Reading a nanobody interface with a response regulator domain

A methionine, with its long, flexible, oily side chain, sits between two glutamates along one helix of the target, a response regulatory domain-containing protein from Pseudomonadota. What should a nanobody offer a surface that mixes nonpolar and acidic groups so closely?

Target sequence: MTRILYVDDEADIREVAQMSLELDPAFEVRTCASGAEGIAEASAWRPDLILLDVMMPGMDGPTTFTRLQEQSETAAIPVVFITARTQAQDVASFHALGARGVIAKPFDPMTLTAQVRDLLNG

Starting nanobody sequence: EVQLLESGGGLVQPGGSLRLSCAASGFTFSGVVDLWVRQAPGKGPEWVSTILASGGKKYYADSVKGRFTISRDNSKNTLYLQMNSLRAEDTAVYYCAKIEPYRGHPPQVYRGQGTLVTVSS

Folding the sequences together gives this model.
Amino acid sequence: MTRILYVDDEADIREVAQMSLELDPAFEVRTCASGAEGIAEASAWRPDLILLDVMMPGMDGPTTFTRLQEQSETAAIPVVFITARTQAQDVASFHALGARGVIAKPFDPMTLTAQVRDLLNG
Amino acid sequence: EVQLLESGGGLVQPGGSLRLSCAASGFTFSGVVDLWVRQAPGKGPEWVSTILASGGKKYYADSVKGRFTISRDNSKNTLYLQMNSLRAEDTAVYYCAKIEPYRGHPPQVYRGQGTLVTVSS
């Protein structure tokens, strides 16, 4: 089972993401509603990949990513941003932070698993 | 048996409007994710719009935002796509699809046969 952690403050989007990712029976999926919750769960559950929303109240995605990199137990976990901010400049900034990739919001519920698999294998 | 049947396609002039319908049978499960996908001649599938069964939240691809509206009538078990301000680039076969959740198992995906929309003078 490949462990995928999805972090997003919007409950309806978390539901769509979980259902979409679970189309692949090899994925085990957990979701978190905030950056702080995501950091705690990443430490405890040790996912193979984190899908991380950029725009969250309080602790945004980039800040959450920085915090994950500061902890030795989570620093090696690849992070993919999921964001409506997909202009070339934004995407370049996320890669400069060290993100494994960027997935556009809204995502296609039927193909999200394929995008994640490509990023895991790449 | 789960079935999806699209209708409402046809030939329309640029700037015109069409409403697509997708009649569903065999779906009674709350939390179903409903969506429209299109495939233009010679291109791969393109996601168009999604509506959540539980909350009614609606999502759109950038190429259609502001012009298309997804909606659902649960009493008729029918999904709609209202397409306004149509452009030649909207010419495609339009498919509806549903994702039905499973607890602890892969969700089921259902897709119709499609309906052709042609936008031309």

Every structure and binding outcome described here comes from computational prediction, not measurement. Residues are numbered sequentially along each chain, without an antibody numbering scheme. Each variant makes one edit to the running best, in one of the binder's three recognition loops, CDR1, CDR2 or CDR3. The running best is initially the starting design, which cannot be placed reliably on the target.

What does K57R do, exchanging one positive side chain for another in CDR2, where Lys57 has no established partner?

Result: Affinity is expected to stay about the same, and the edit is not kept. The charge is conserved and the binder's placement remains uncertain.

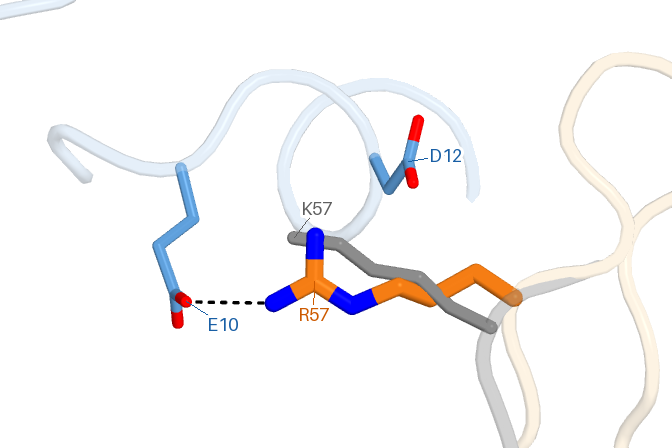
K57R is shown with target Glu10 and Asp12, with the old side chain gray, the new one orange and the target's residues blue. Here and below, any dashes link polar atoms that lie close in one sampled model; a bond that most other predictions lack is treated as absent in the text.

How does L35R fare, putting a charge in place of a nonpolar CDR1 leucine whose contacts are unknown?

Result: The edit is expected to reduce affinity and is dropped. Arginine may be hard to accommodate here, but there is no dependable structure to confirm it.

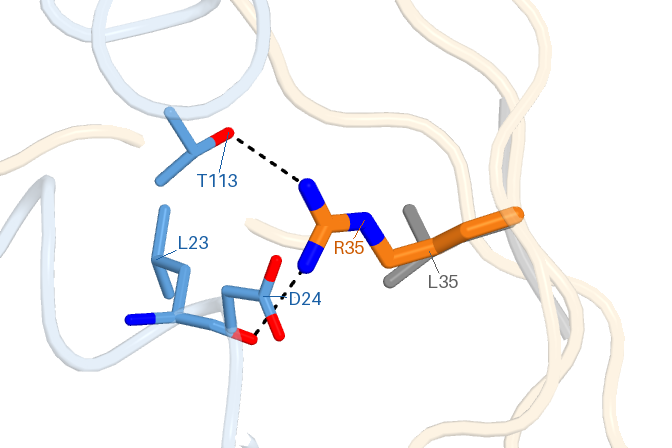
L35R is shown with target Leu23, Asp24 and Thr113, the old binder laid onto the new pose.

What follows from P107K, which trades a rigid CDR3 proline, with no assignable contacts, for a flexible lysine?

Result: Lysine is expected to reduce affinity, so proline stays. The binding mode is still unresolved, though losing the ring could loosen the loop.

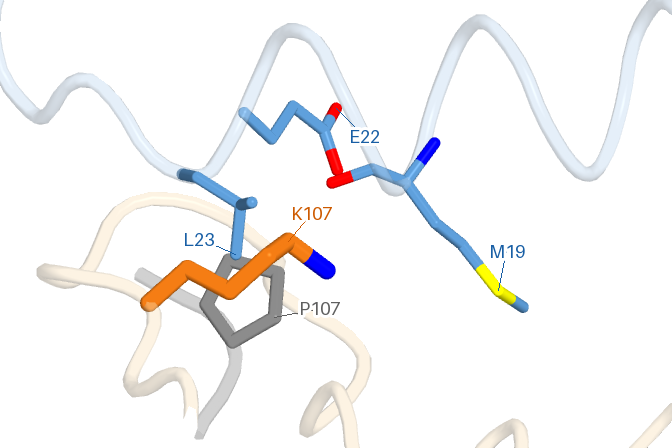
P107K appears with target Met19, Glu22 and Leu23.

What about T50L, which makes a small, polar CDR2 residue of uncertain role larger and greasier?

Result: This edit is expected to reduce affinity and is set aside. No trustworthy contacts are available to say why.

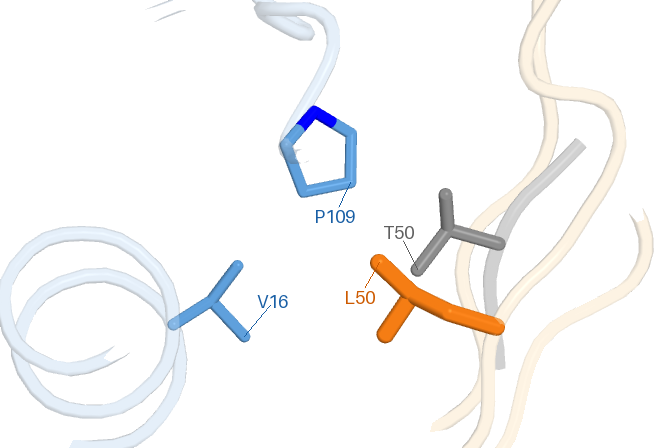
T50L appears with target Val16 and Pro109.

Binder Gly31 in CDR1 has neither a side chain nor a known partner. What happens when G31Y gives it an aromatic ring?

Result: Reduced affinity is expected, and glycine remains. The complex is too uncertain to supply an explanation.

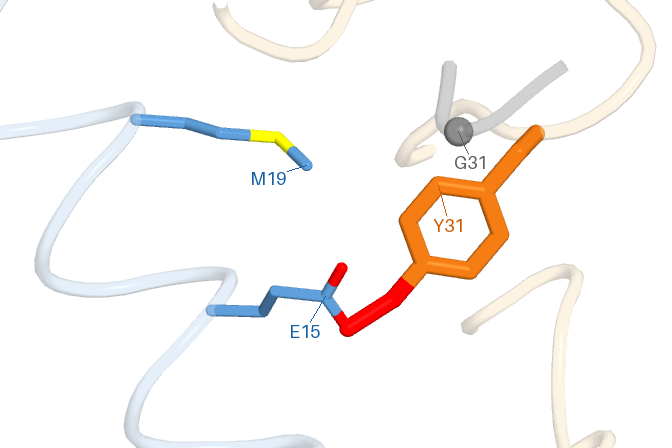
G31Y is drawn with target Glu15 and Met19.

How does CDR3 respond to P106I, which replaces another proline of undetermined contacts with a branched hydrocarbon?

Result: Isoleucine is expected to reduce affinity and is not retained. The binder still lacks a clear position, leaving the cause open.

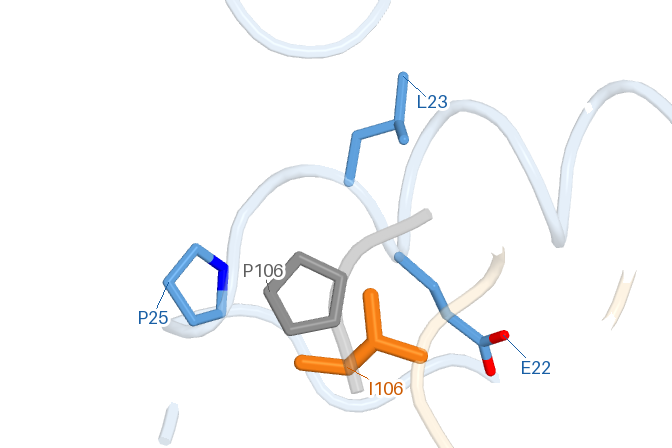
P106I is drawn with target Glu22, Leu23 and Pro25.

With the partners of binder Pro107 still undefined, what does the aromatic edit P107Y do in CDR3?

Result: Like lysine, tyrosine is expected to reduce affinity, and the starting design remains the running best. Neither variant docks convincingly, but two such different replacements faring poorly suggest that proline's shape matters.

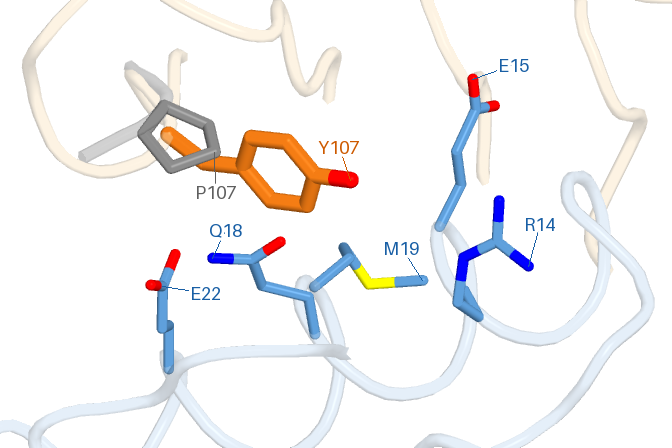
P107Y is shown with target Arg14, Glu15, Gln18, Met19 and Glu22, the old binder laid onto the new pose.

What comes of G55S, adding a small hydroxyl-bearing side chain to a CDR2 glycine with no established contacts?

Result: Serine is expected to enhance affinity, and this variant becomes the running best. The binder now takes a credible pose, with Ser55 hydrogen-bonded to target Asp12. A hydroxyl is a good donor for a carboxylate, and serine may also steady the loop by restricting its backbone.

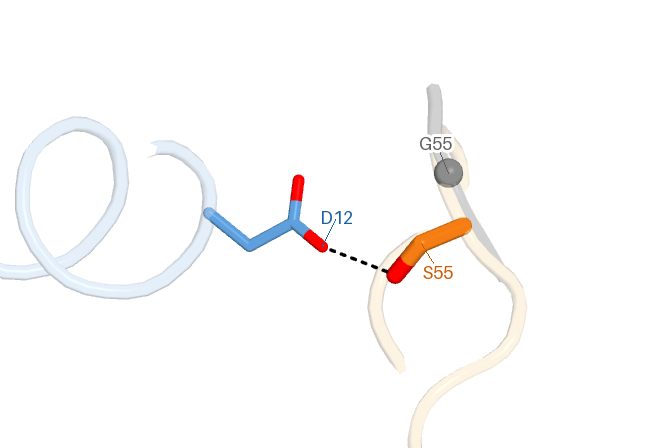
G55S is shown with target Asp12.

Next door in CDR2, Ser54 only grazes target Glu15. What is the effect of S54R?

Result: Little change in affinity is expected, so Ser54 stays. Arg54 forms a salt bridge with target Glu15, and binder Lys57 gains one with target Asp12. The cost of stripping water from the charges and ordering long side chains may cancel the attraction.

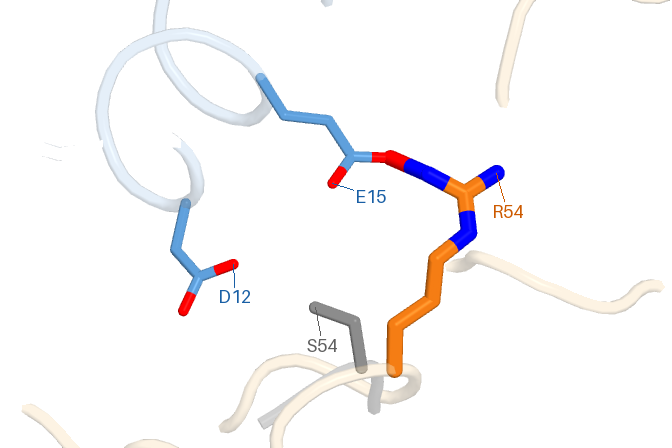
S54R is shown with target Asp12 and Glu15.

In CDR3, Pro101 rests against target Met19, the methionine between the glutamates. How does the nonpolar exchange P101I turn out?

Result: It is expected to reduce affinity sharply and is rejected. The binder can no longer be positioned reliably. Proline probably supplies a backbone shape or compact fit that hydrophobicity alone cannot replace.

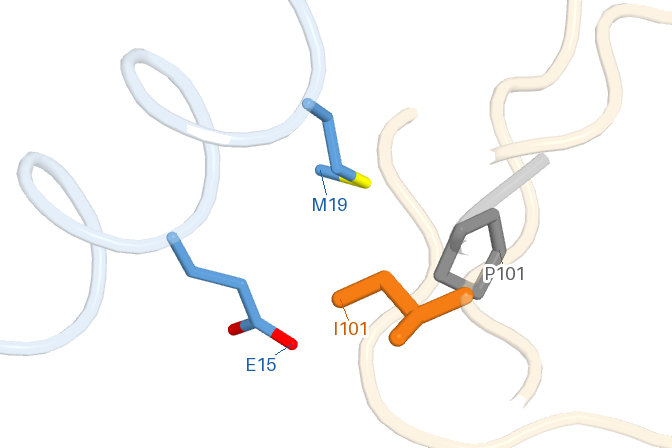
P101I appears with target Glu15 and Met19.

Binder Val109, also in CDR3, lies against target Leu23 and Met110. What does V109Y make of this patch?

Result: Tyrosine is expected to reduce affinity and is not kept. The pose becomes uncertain, perhaps because a broad, rigid ring with a polar tip fits poorly between these aliphatic neighbors.

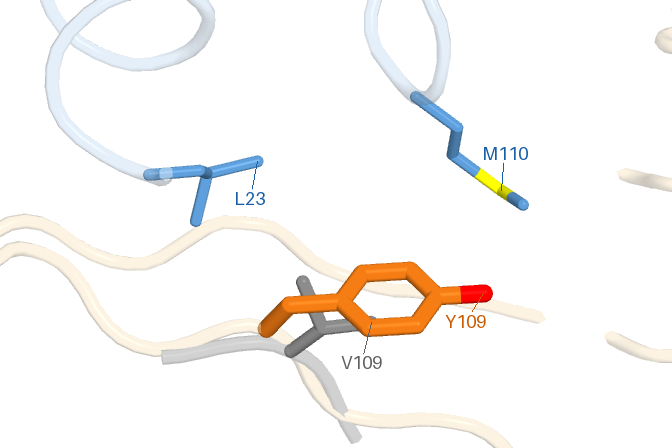
V109Y appears with target Leu23 and Met110.

And V109L, which enlarges the same valine by one carbon beside target Leu23 and Met110?

Result: This edit is expected to enhance affinity greatly, and it joins G55S in the running best. Leu109 contacts target Met110, as does the binder's framework residue Val37, although the Leu23 contact is absent in this model. Leucine's reach and shape may let the surrounding nonpolar surfaces settle together more closely.

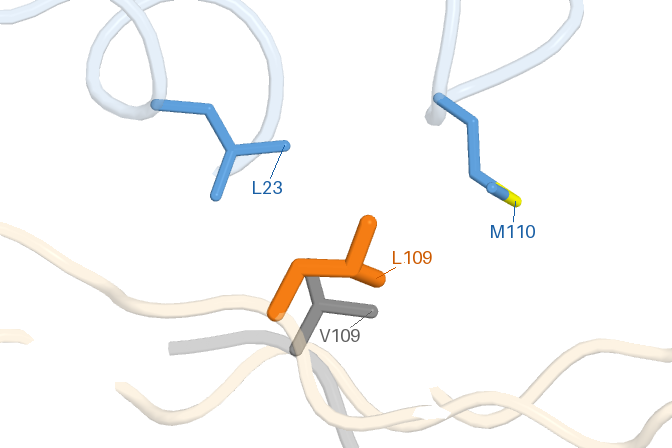
V109L appears with target Leu23 and Met110.

Binder Pro107 now leans on target Glu22. How does the CDR3 edit P107Y behave in this setting?

Result: A large reduction in affinity is expected, so proline stays. The well-defined pose is lost, consistent with the idea that this proline holds CDR3 in a useful shape.

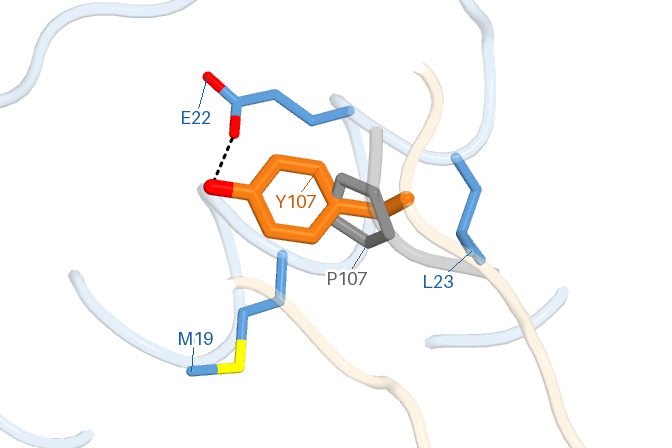
P107Y is drawn with target Met19, Glu22 and Leu23.

Ser55 in CDR2 hydrogen-bonds to target Asp12. What changes when S55N offers an amide instead of a hydroxyl?

Result: Asparagine is expected to reduce affinity strongly, and serine is retained. Asn55 still bonds to Asp12, but elsewhere binder Val33 parts from target Met19, binder Thr50 leaves target Pro109, and binder Ser54 loses the hydrogen bond it makes to target Glu15 in the running best. Keeping the same bond with a longer side chain may shift the binder out of register.

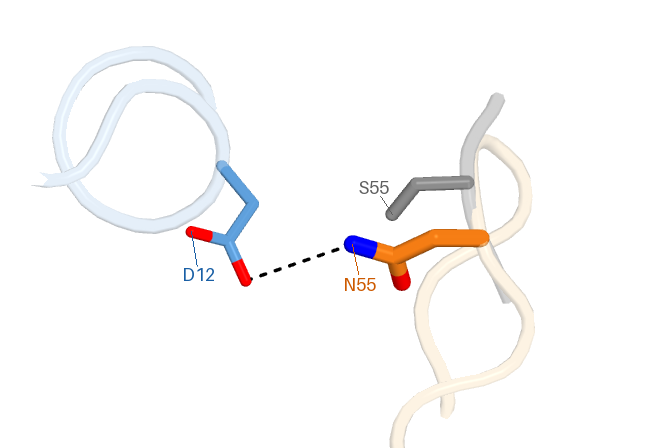
S55N is drawn with target Asp12.

Val33 in CDR1 touches target Val16 and Met19. Where does V33M, with its longer and more flexible side chain, lead?

Result: The edit is expected to reduce affinity and is discarded. Met33 keeps both partners, and binder Leu35 reaches target Pro109. However, binder Thr50 and Ile99 lose that proline, and binder Tyr59 loses target Pro106. The extra length seems to disturb packing against the target's loop.

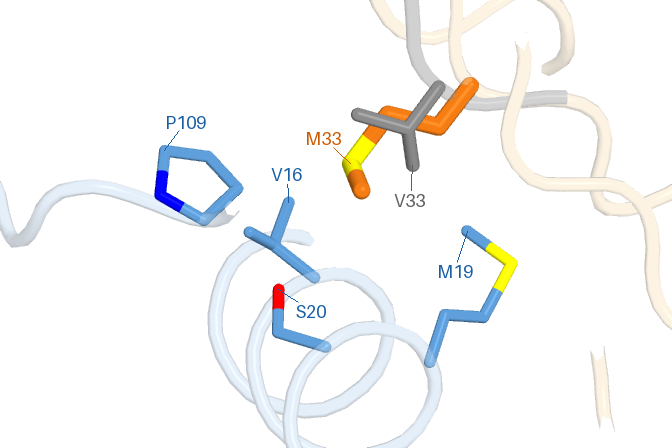
V33M is shown with target Val16, Met19, Ser20 and Pro109.

What happens when L109D puts a similarly branched but charged side chain where CDR3's Leu109 meets target Met110?

Result: Aspartate is expected to reduce affinity severely, so leucine stays. No reliable pose survives. A carboxylate here would probably give up water without finding a polar partner in return.

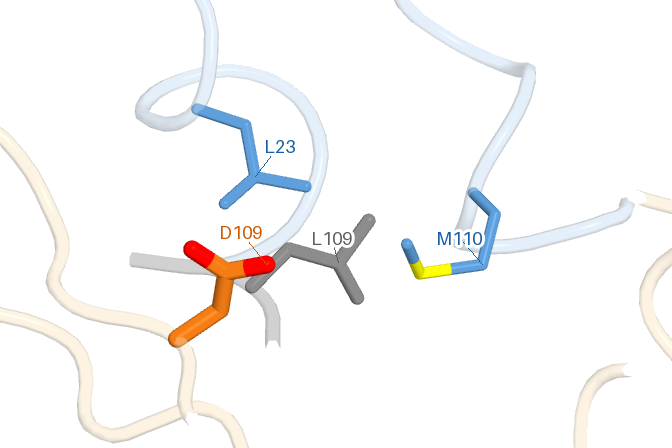
L109D is shown with target Leu23 and Met110.

The binder's own Pro106, in CDR3, makes only glancing contact with target Glu22. What does P106R bring?

Result: Arginine is expected to enhance affinity and is carried into the running best. It hydrogen-bonds to the backbone of target Glu22, Asp24 and Phe27, and lies along Glu22 and Pro25. Its long reach and donor-rich tip probably suit exposed carbonyls at the helix end. Isoleucine offers no such donors, though it was tried in a different background.

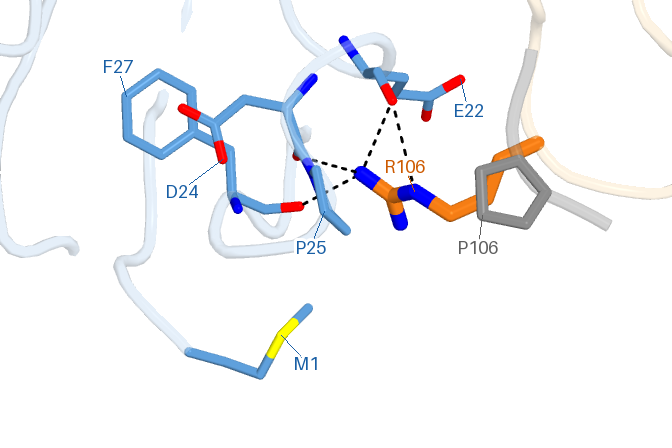
P106R appears with target Met1, Glu22, Asp24, Pro25 and Phe27.

Tyr59 in CDR2 sits against target Ile13 and Pro106. How does Y59W, one aromatic for another, compare?

Result: Enhanced affinity is expected, making this variant the running best. Trp59 keeps both contacts and adds target Asp12 and Val16. The wider ring system likely covers more of the surface between the target's helix and loop.

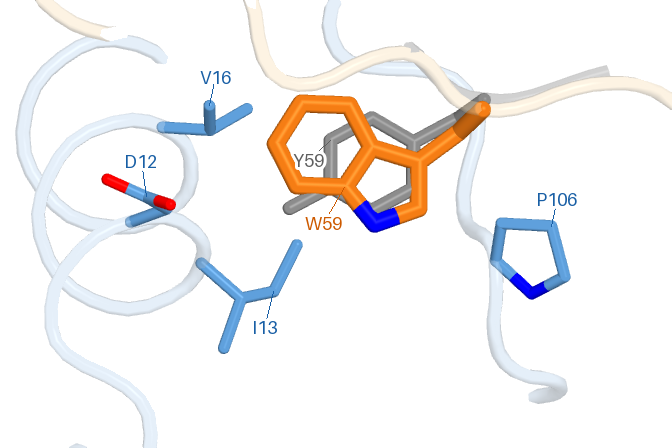
Y59W appears with target Asp12, Ile13, Val16 and Pro106.

The best design overall combines G55S, Y59W, P106R and V109L. Its interface is modelled with confidence, and together the edits are expected to enhance affinity greatly over the start.

Final nanobody sequence: EVQLLESGGGLVQPGGSLRLSCAASGFTFSGVVDLWVRQAPGKGPEWVSTILASSGKKWYADSVKGRFTISRDNSKNTLYLQMNSLRAEDTAVYYCAKIEPYRGHRPQLYRGQGTLVTVSS

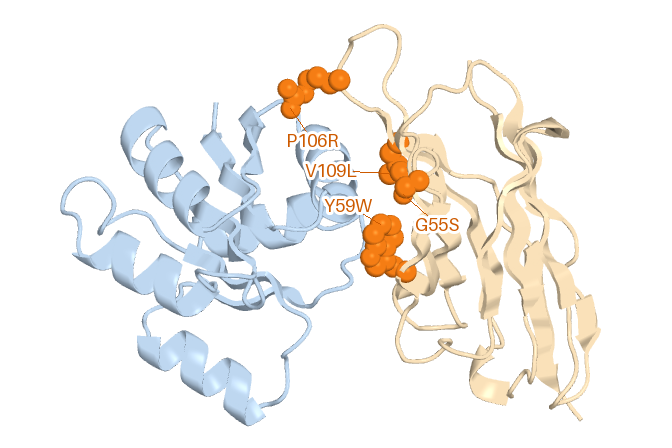
The whole final complex is shown with the target pale blue, the binder pale orange and the side chains that differ from the start as orange spheres.

What, then, does this target want? The predictions favor a closely fitted nonpolar center. In the final model, binder Val33, Ile99, Pro101 and Pro107 gather around target Met19. Binder Leu109 touches both target Leu23 and Met110, with binder Leu35 also against Met110. The target's loop from Pro106 to Pro109 meets the binder's framework Trp47, assisted by Thr50, while binder Leu52 and the broad ring of Trp59 cover the helix around target Asp12 and Val16.

At the edges, the predictions favor hydrogen-bond donors of suitable length: short serines at binder positions 54 and 55 for target Glu15 and Asp12, and a long arginine at binder position 106 for the target's backbone. An added salt bridge need not improve predicted affinity. On the binder, the predictions argue against replacing Pro101 or Pro107, lengthening Val33 or Ser55, and putting a negative charge or an aromatic ring at position 109.